# Side-chain replacements in a minibinder against a Chitinophaga sigma factor

The starting design was a 63-residue minibinder that rested mainly on its second helix. That helix lay across a largely helical site on the target, a sigma-70 family RNA polymerase sigma factor from Chitinophaga.

Target sequence: MTNHNNAESANWLSFQQGSKRALAACYNDYADYLYNYGCKFTADTALVEDTIQDLFLKLWKNRENLGQPASVKNYLLKSLRGLLIRNIQKTQRHAPEILDEENYVFLLEGSPENIRIRHEQAAFRSGQLNAALEQLTPRQREAIFLRFYEEMSYEDISDILSITTKATYKIMARALDALHDRLGTPIQ

Starting binder: MSRRRLSPRSRRRRRRYLLRFLAIRSPLIERLRNATSEGDRQQAIIELIQAEYDYRKFLEADQ

Modelled complex:
């Protein structure tokens, strides 16, 4: 059995060495995924698209100085997340002078399709789980999404959220407590 | 020295519970990955949340 991750690592190295084809392959592999993730932070789809373009331009410009990430997917998610939160806050009418990376929105049902038709189909997509998720903080909700919808480890979640593993366990414990309380309530 | 070492009995009990948790979790993960409707997907996620909650509560109680 040879190395399954060699193709991703080799493509990243080629990109760092100046291959535009490798950058394009990376874009094609991840742009839709990043777009869907970005739509969970904002309904401004143009901003999400612009932020993704900014991300890949920055990757290209800095390619010689980038490290070799253990997971390209996680690195791109972390990078998009940081850029997008900053861009969202900059477009607010009273944007703060110092950006607060904890001040954001995260909605699991945020997607290009759902943003357009959300009002008309909210009742059909609402459920016990979605109602419980609405009671979480944005950071708790994002952690639950990464853990259960993306099947990520706590270490990966810590990396993407840019917090300690101890903080991730604490966030998750509180989120699980809150969800248990809501999901354990009998339905009449 | 700031860490406490678990007794052999406590370690065996934690190992047993871990294996039970993984045995419950594995088919739920498969159900989630194979879900074709949003209802099935949500139900699988609810059960995964409950399993992870129960496992963490066991660890908290086994101090």

The binder's I45, I46, L48 and I49 covered a hydrophobic patch formed by the target's L129, F148, Y149, L179 and L183. Farther along the helix, E52, Y53 and K57 met the target's R147, L176 and D177, while the first helix passed beside its E151. Throughout, residues numbered above 100 belong to the target and the others to the binder.

All structures and changes in binding came from computation, not measurement. Each variant was built on, and compared with, the best design so far, called the parent.

## Q43E

Q43, on the second helix, had no lasting contact with the target. Replacing it with glutamate left predicted binding about the same. E43 found no partner either, so the added charge probably faced mostly solvent. The starting design remained the parent.

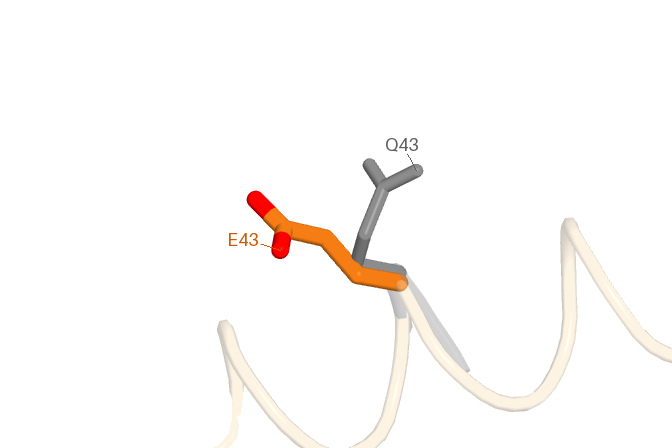
Q43E, with the old side chain in gray and the new one in orange; target residues, blue in the close-ups, are too distant to appear here. Dashes in these pictures mark polar contacts in a single prediction; the description keeps to bonds found in a majority of the models.

## R25Y

On the first helix, R25 sat near the target's R147, one positive charge beside another. With tyrosine there, the modelled interface was no better or worse, and the parent was kept. Y25 only grazed R147 and F148, while R33 gained packing against E151. The neighboring like charges had apparently cost little.

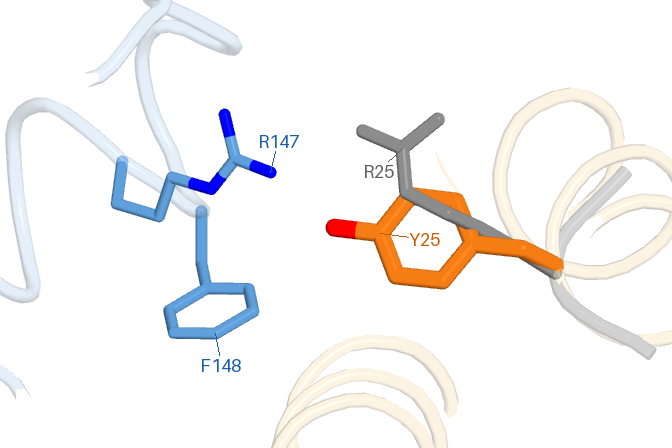
R25Y beside the target's R147 and F148.

## I49M/E52M

I49 packed against the target's F148, L179 and L183. E52 formed a salt bridge with R147, hydrogen-bonded to Y154 and packed against F148, Y154 and L176.

The double methionine variant was a poorer predicted binder and was dropped. M49 reached L129, I144, F148, L176 and L179, but M52 retained only the packing on F148 and L176. Methionine cannot replace the charge pairing of a carboxylate, so the lost polar contacts were a plausible cause, although the two replacements were not separated.

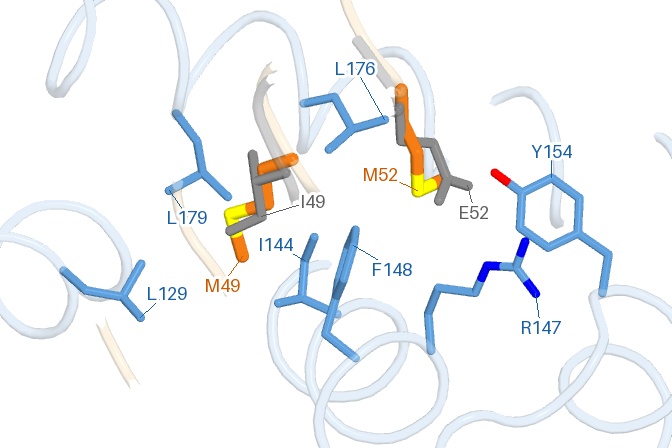
I49M/E52M among the target's L129, I144, R147, F148, Y154, L176 and L179.

## Q42I

Q42 leaned on the target's L129. Isoleucine in its place made little difference to predicted binding and was not retained. I42 touched R125 and S126 as well as L129, and L32 settled against E151, but I45 lost contact with L129 and I46 with L183. The gains and losses may have cancelled.

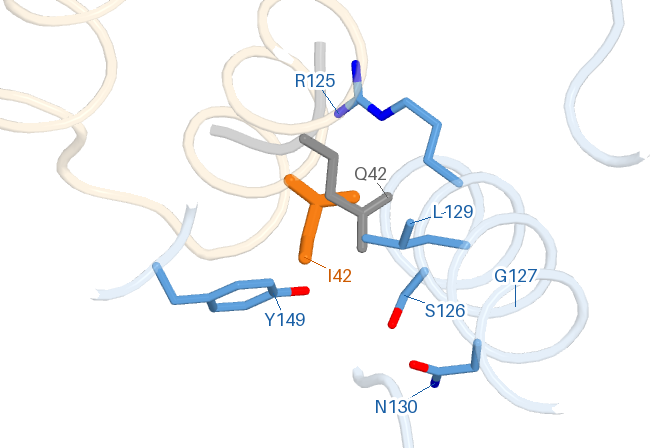
Q42I near the target's R125, S126, L129 and N130.

## L32K

L32, on the first helix, only brushed the target's F148 and E151. When it became lysine, the modelled interface improved, and this variant became the parent.

K32 hydrogen-bonded to the backbone of F148 and Y149, and both packed against E151 and formed a salt bridge with it, while I29 lost its packing there. Backbone carbonyls and a carboxylate offer a natural site for an ammonium group. Lysine probably succeeded by reaching polar partners that leucine could not use.

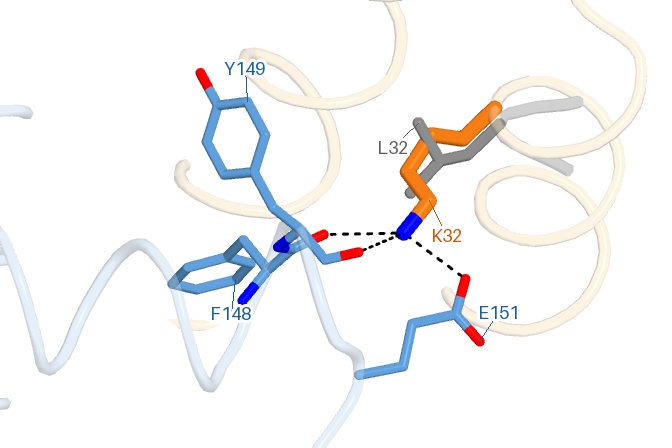
L32K with the target's F148, Y149 and E151.

## I45L/Y53E

I45 packed against the target's L129 and Y149, and the ring of Y53 lay across L176, D177 and H180. The variant carrying leucine and glutamate at these positions was expected to be a much weaker binder, so the parent stood.

L45 kept the old contacts and added F148. E53 still touched L176 and H180 but brought a negative charge close to D177, and E52 lost its packing on Y154. Repulsion and the missing ring were likely contributors, though a cost from I45L could not be excluded.

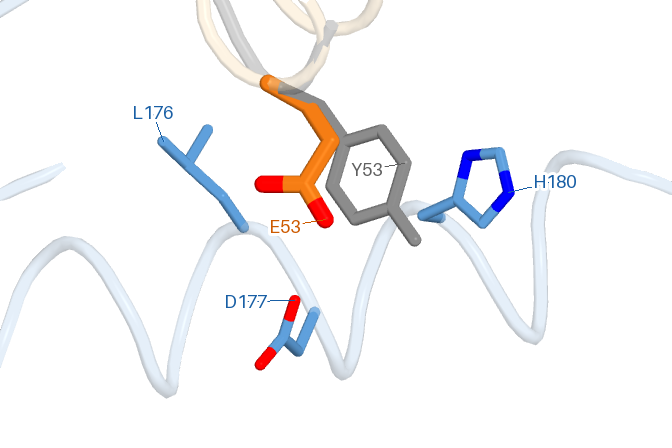
Y53E, from the I45L/Y53E variant, against the target's L176, D177 and H180.

## I49W/Y53N

In the parent, I49 rested on the target's F148 and L179, and Y53 on L176, D177 and H180. Tryptophan at 49 with asparagine at 53 gave a far poorer predicted binder, which was discarded.

The binder could not be placed reliably on the target, so no new contacts could be assigned. Tryptophan may have been too bulky for the patch, asparagine too small to cover the surface under the tyrosine, or both.

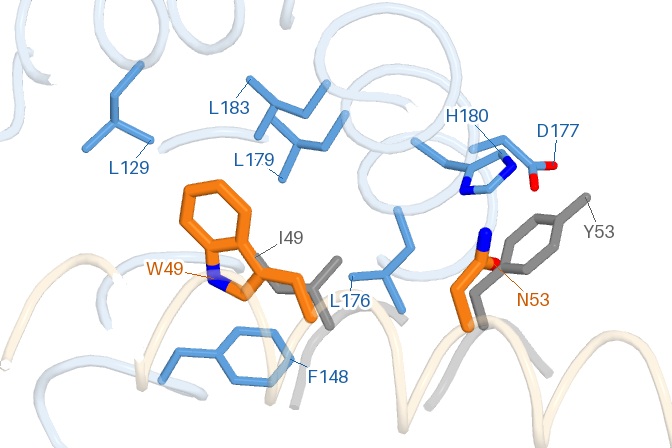
I49W/Y53N with the target's L129, F148, L176, D177, L179, H180 and L183.

## I29L/I49M

I29 now made only glancing contact with the target's E151, while I49 still packed on F148 and L179. With leucine at 29 and methionine at 49, the design was expected to be a stronger binder, and both replacements passed into the new parent.

L29 packed against E151, and M49 spread over L129, F148, L176 and L179. K32 shifted its packing from E151 to Y149, and I45 lost L129. Either replacement could have supplied the gain. Since methionine was evidently acceptable at 49, E52M became the likelier culprit in I49M/E52M.

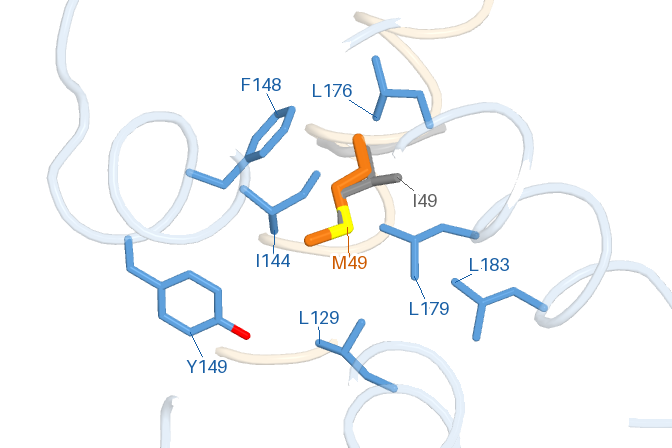
I49M, from the I29L/I49M variant, near the target's L129, F148, L176 and L179.

## R25D

R25 still lay close to the like charge of the target's R147. On replacing it with aspartate, the modelled interface deteriorated sharply, and the parent was unchanged.

D25 formed no salt bridge with R147, nor any other steady target contact. The contacts did not explain so large a loss. Since tyrosine had been tolerated, one possibility is that the short aspartate, a poor helix former, unsettled the binder itself.

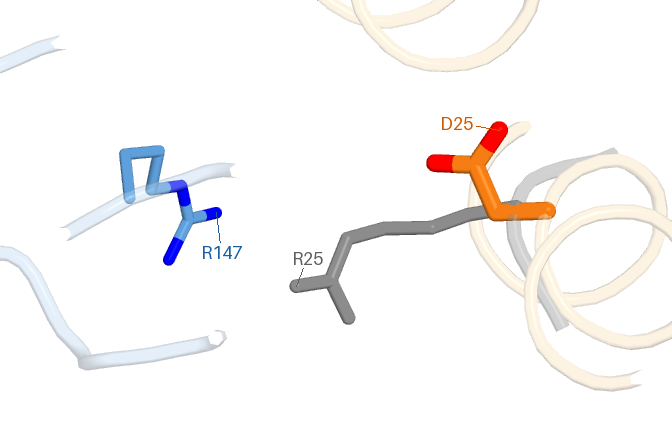
R25D and the target's R147.

## Q43E/Y53H

Q43 remained clear of the target, whereas Y53 covered its L176, D177 and H180. Combining glutamate at 43 with histidine at 53 produced a much poorer predicted binder that was not carried forward.

E43 again touched nothing steadily. H53 packed on L176 and H180 and hydrogen-bonded to D177 instead of packing against it. These modest changes did not account for the size of the drop. Q43E had been neutral alone, but in a different parent, so neither replacement could be singled out.

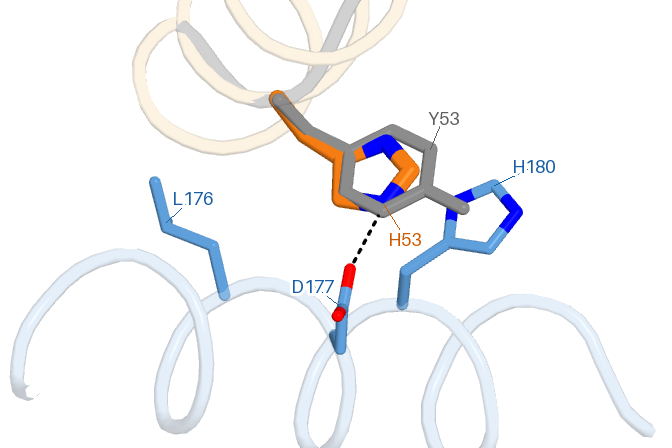
Y53H, from the Q43E/Y53H variant, beside the target's L176, D177 and H180.

## Q42D/M49I

Q42 touched the target's L129, and M49 lay against L129, F148, L176 and L179. Introducing aspartate at 42 and restoring isoleucine at 49 yielded a better predicted binder, which took over as parent.

D42 kept the contact with L129, while I49 packed only on F148 and L179. The gain thus came without new partners, and the contacts left it unexplained. Aspartate can stabilize the beginning of a helix, and isoleucine is less flexible than methionine, but neither effect was isolated.

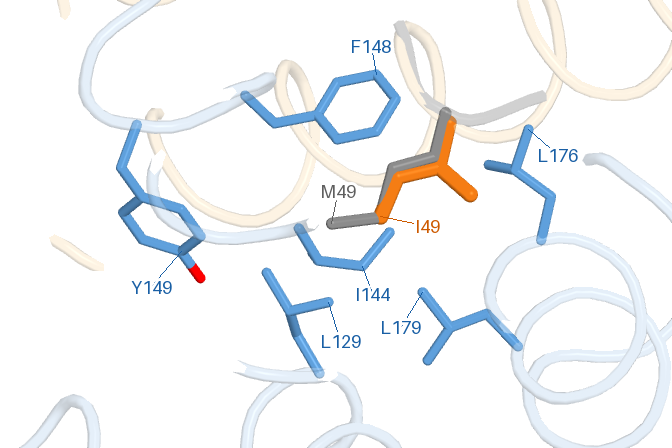
M49I, from the Q42D/M49I variant, near the target's L129, F148, L176 and L179.

## R33H/Y53H

R33 formed a salt bridge with the target's E151, and Y53 packed on L176, D177 and H180. Histidine at both positions left the modelled interface roughly level with that of the parent, which was retained.

H33 packed against E151 and hydrogen-bonded to it. H53 preserved the tyrosine's packing and added a hydrogen bond to D177, although E52 lost contact with L176. Each histidine seemed to substitute adequately, which argued against blaming Y53H alone for the earlier drop.

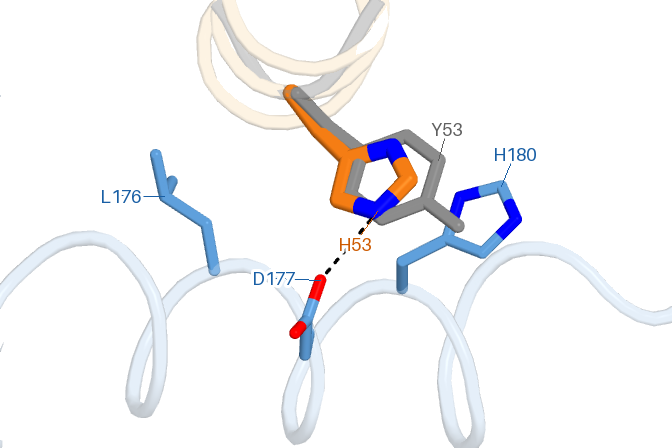
Y53H, from the R33H/Y53H variant, with the target's L176, D177 and H180.

## K32N/I46A

K32 engaged the target's E151 and the backbone of F148 and Y149, while I46 packed on L129 and L183. Shortening them to asparagine and alanine made the modelled interface deteriorate greatly, and the variant was set aside.

N32 merely skimmed F148 and E151, and A46 scarcely reached L183. A polar anchor and hydrophobic packing had disappeared together. Both losses probably mattered, in unknown proportion.

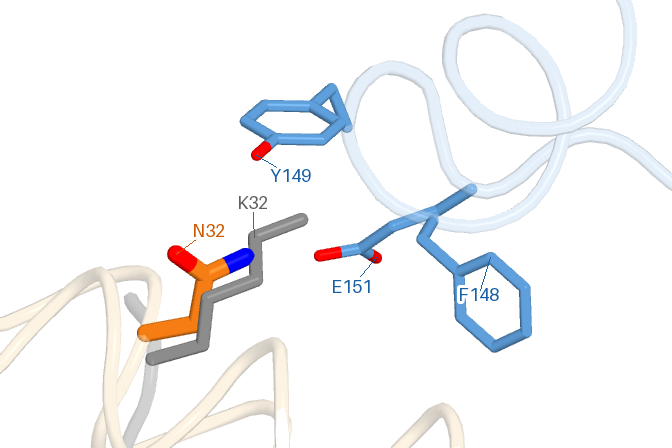
K32N, from the K32N/I46A variant, near the target's F148, Y149 and E151.

## E60F

Near the end of the second helix, E60 lightly touched the target's A173. The phenylalanine variant was expected to be a far weaker binder and did not displace the parent.

F60 made no stable target contact, so the contacts gave little explanation. Exposing a hydrophobic ring, or removing an acid from this arginine-rich binder, may have been unfavorable.

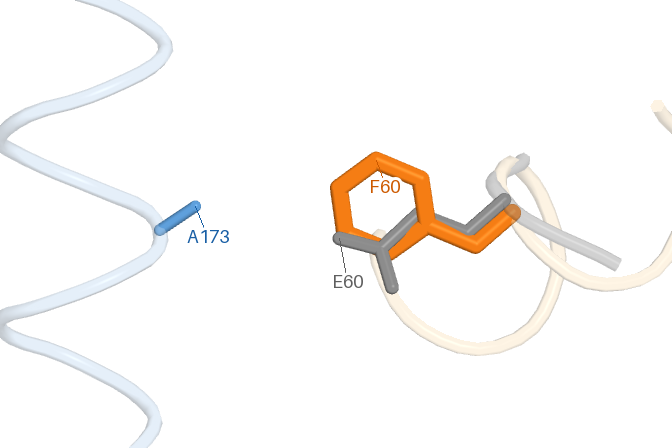
E60F near the target's A173.

## Y53H/R56F

Y53 lay on the target's L176, D177 and H180, while R56 by now only grazed Y154, Y169 and L176. Predicted binding held about steady with histidine at 53 and phenylalanine at 56, so the parent stayed.

H53 again kept the packing and hydrogen-bonded to D177. F56 packed against Y154, Y169, M172, A173 and L176, a surface suited to an aromatic ring. Elsewhere, the binder's E38 came near the like-charged E109 of the target, which may have offset some benefit.

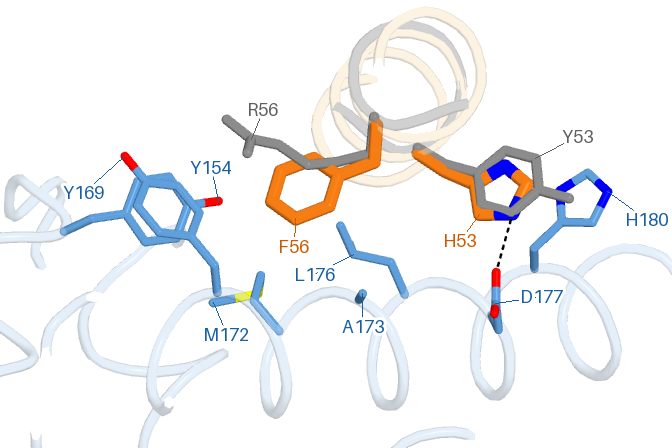
Y53H/R56F among the target's Y154, Y169, M172, A173, L176, D177 and H180.

## The final design

The best design was the Q42D/M49I variant, which differed from the start by I29L/L32K/Q42D. It was a far better predicted binder than the starting design, and its interface was modelled with confidence.

Final binder: MSRRRLSPRSRRRRRRYLLRFLAIRSPLLERKRNATSEGDRDQAIIELIQAEYDYRKFLEADQ

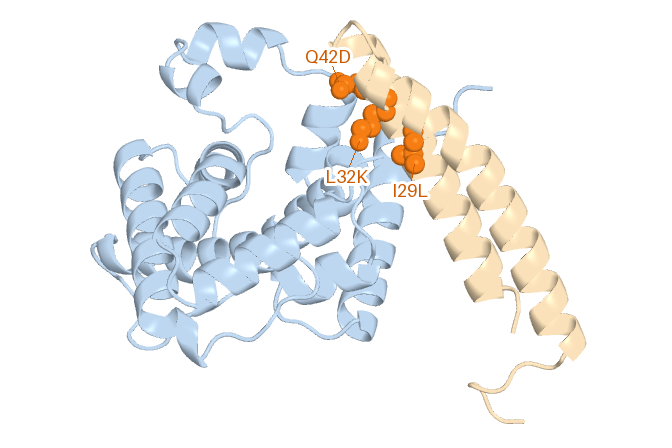
The final complex, with the target in pale blue, the binder in pale orange and the side chains that differ from the start as orange spheres.

## What this target wants from a binder

The predictions favored aliphatic side chains at binder positions 45, 46, 48 and 49, covering the target's L129, F148, Y149, L179 and L183. Isoleucine and methionine both served at 49. Beside this core, they favored glutamate at 52 for the target's R147 and Y154, and a ring at 53 over L176, D177 and H180. Tyrosine was the safer choice there, since histidine gave mixed results. Q50 and K57 kept polar contacts with H180 and D177 but were never varied.

On the first helix, the best-supported preference was lysine at 32, reaching the target's E151 and the backbone of F148 and Y149, with arginine or histidine at 33 also engaging E151. L29 and D42 belonged to favored variants, but their separate contributions were unknown.

The predictions argued against aspartate at 25 and phenylalanine at 60. With less certainty, because the replacements came in pairs, they disfavored shortening 32 or 46, tryptophan at 49, losing the carboxylate at 52, and glutamate or asparagine at 53. Additional contacts alone did not reliably improve predicted binding.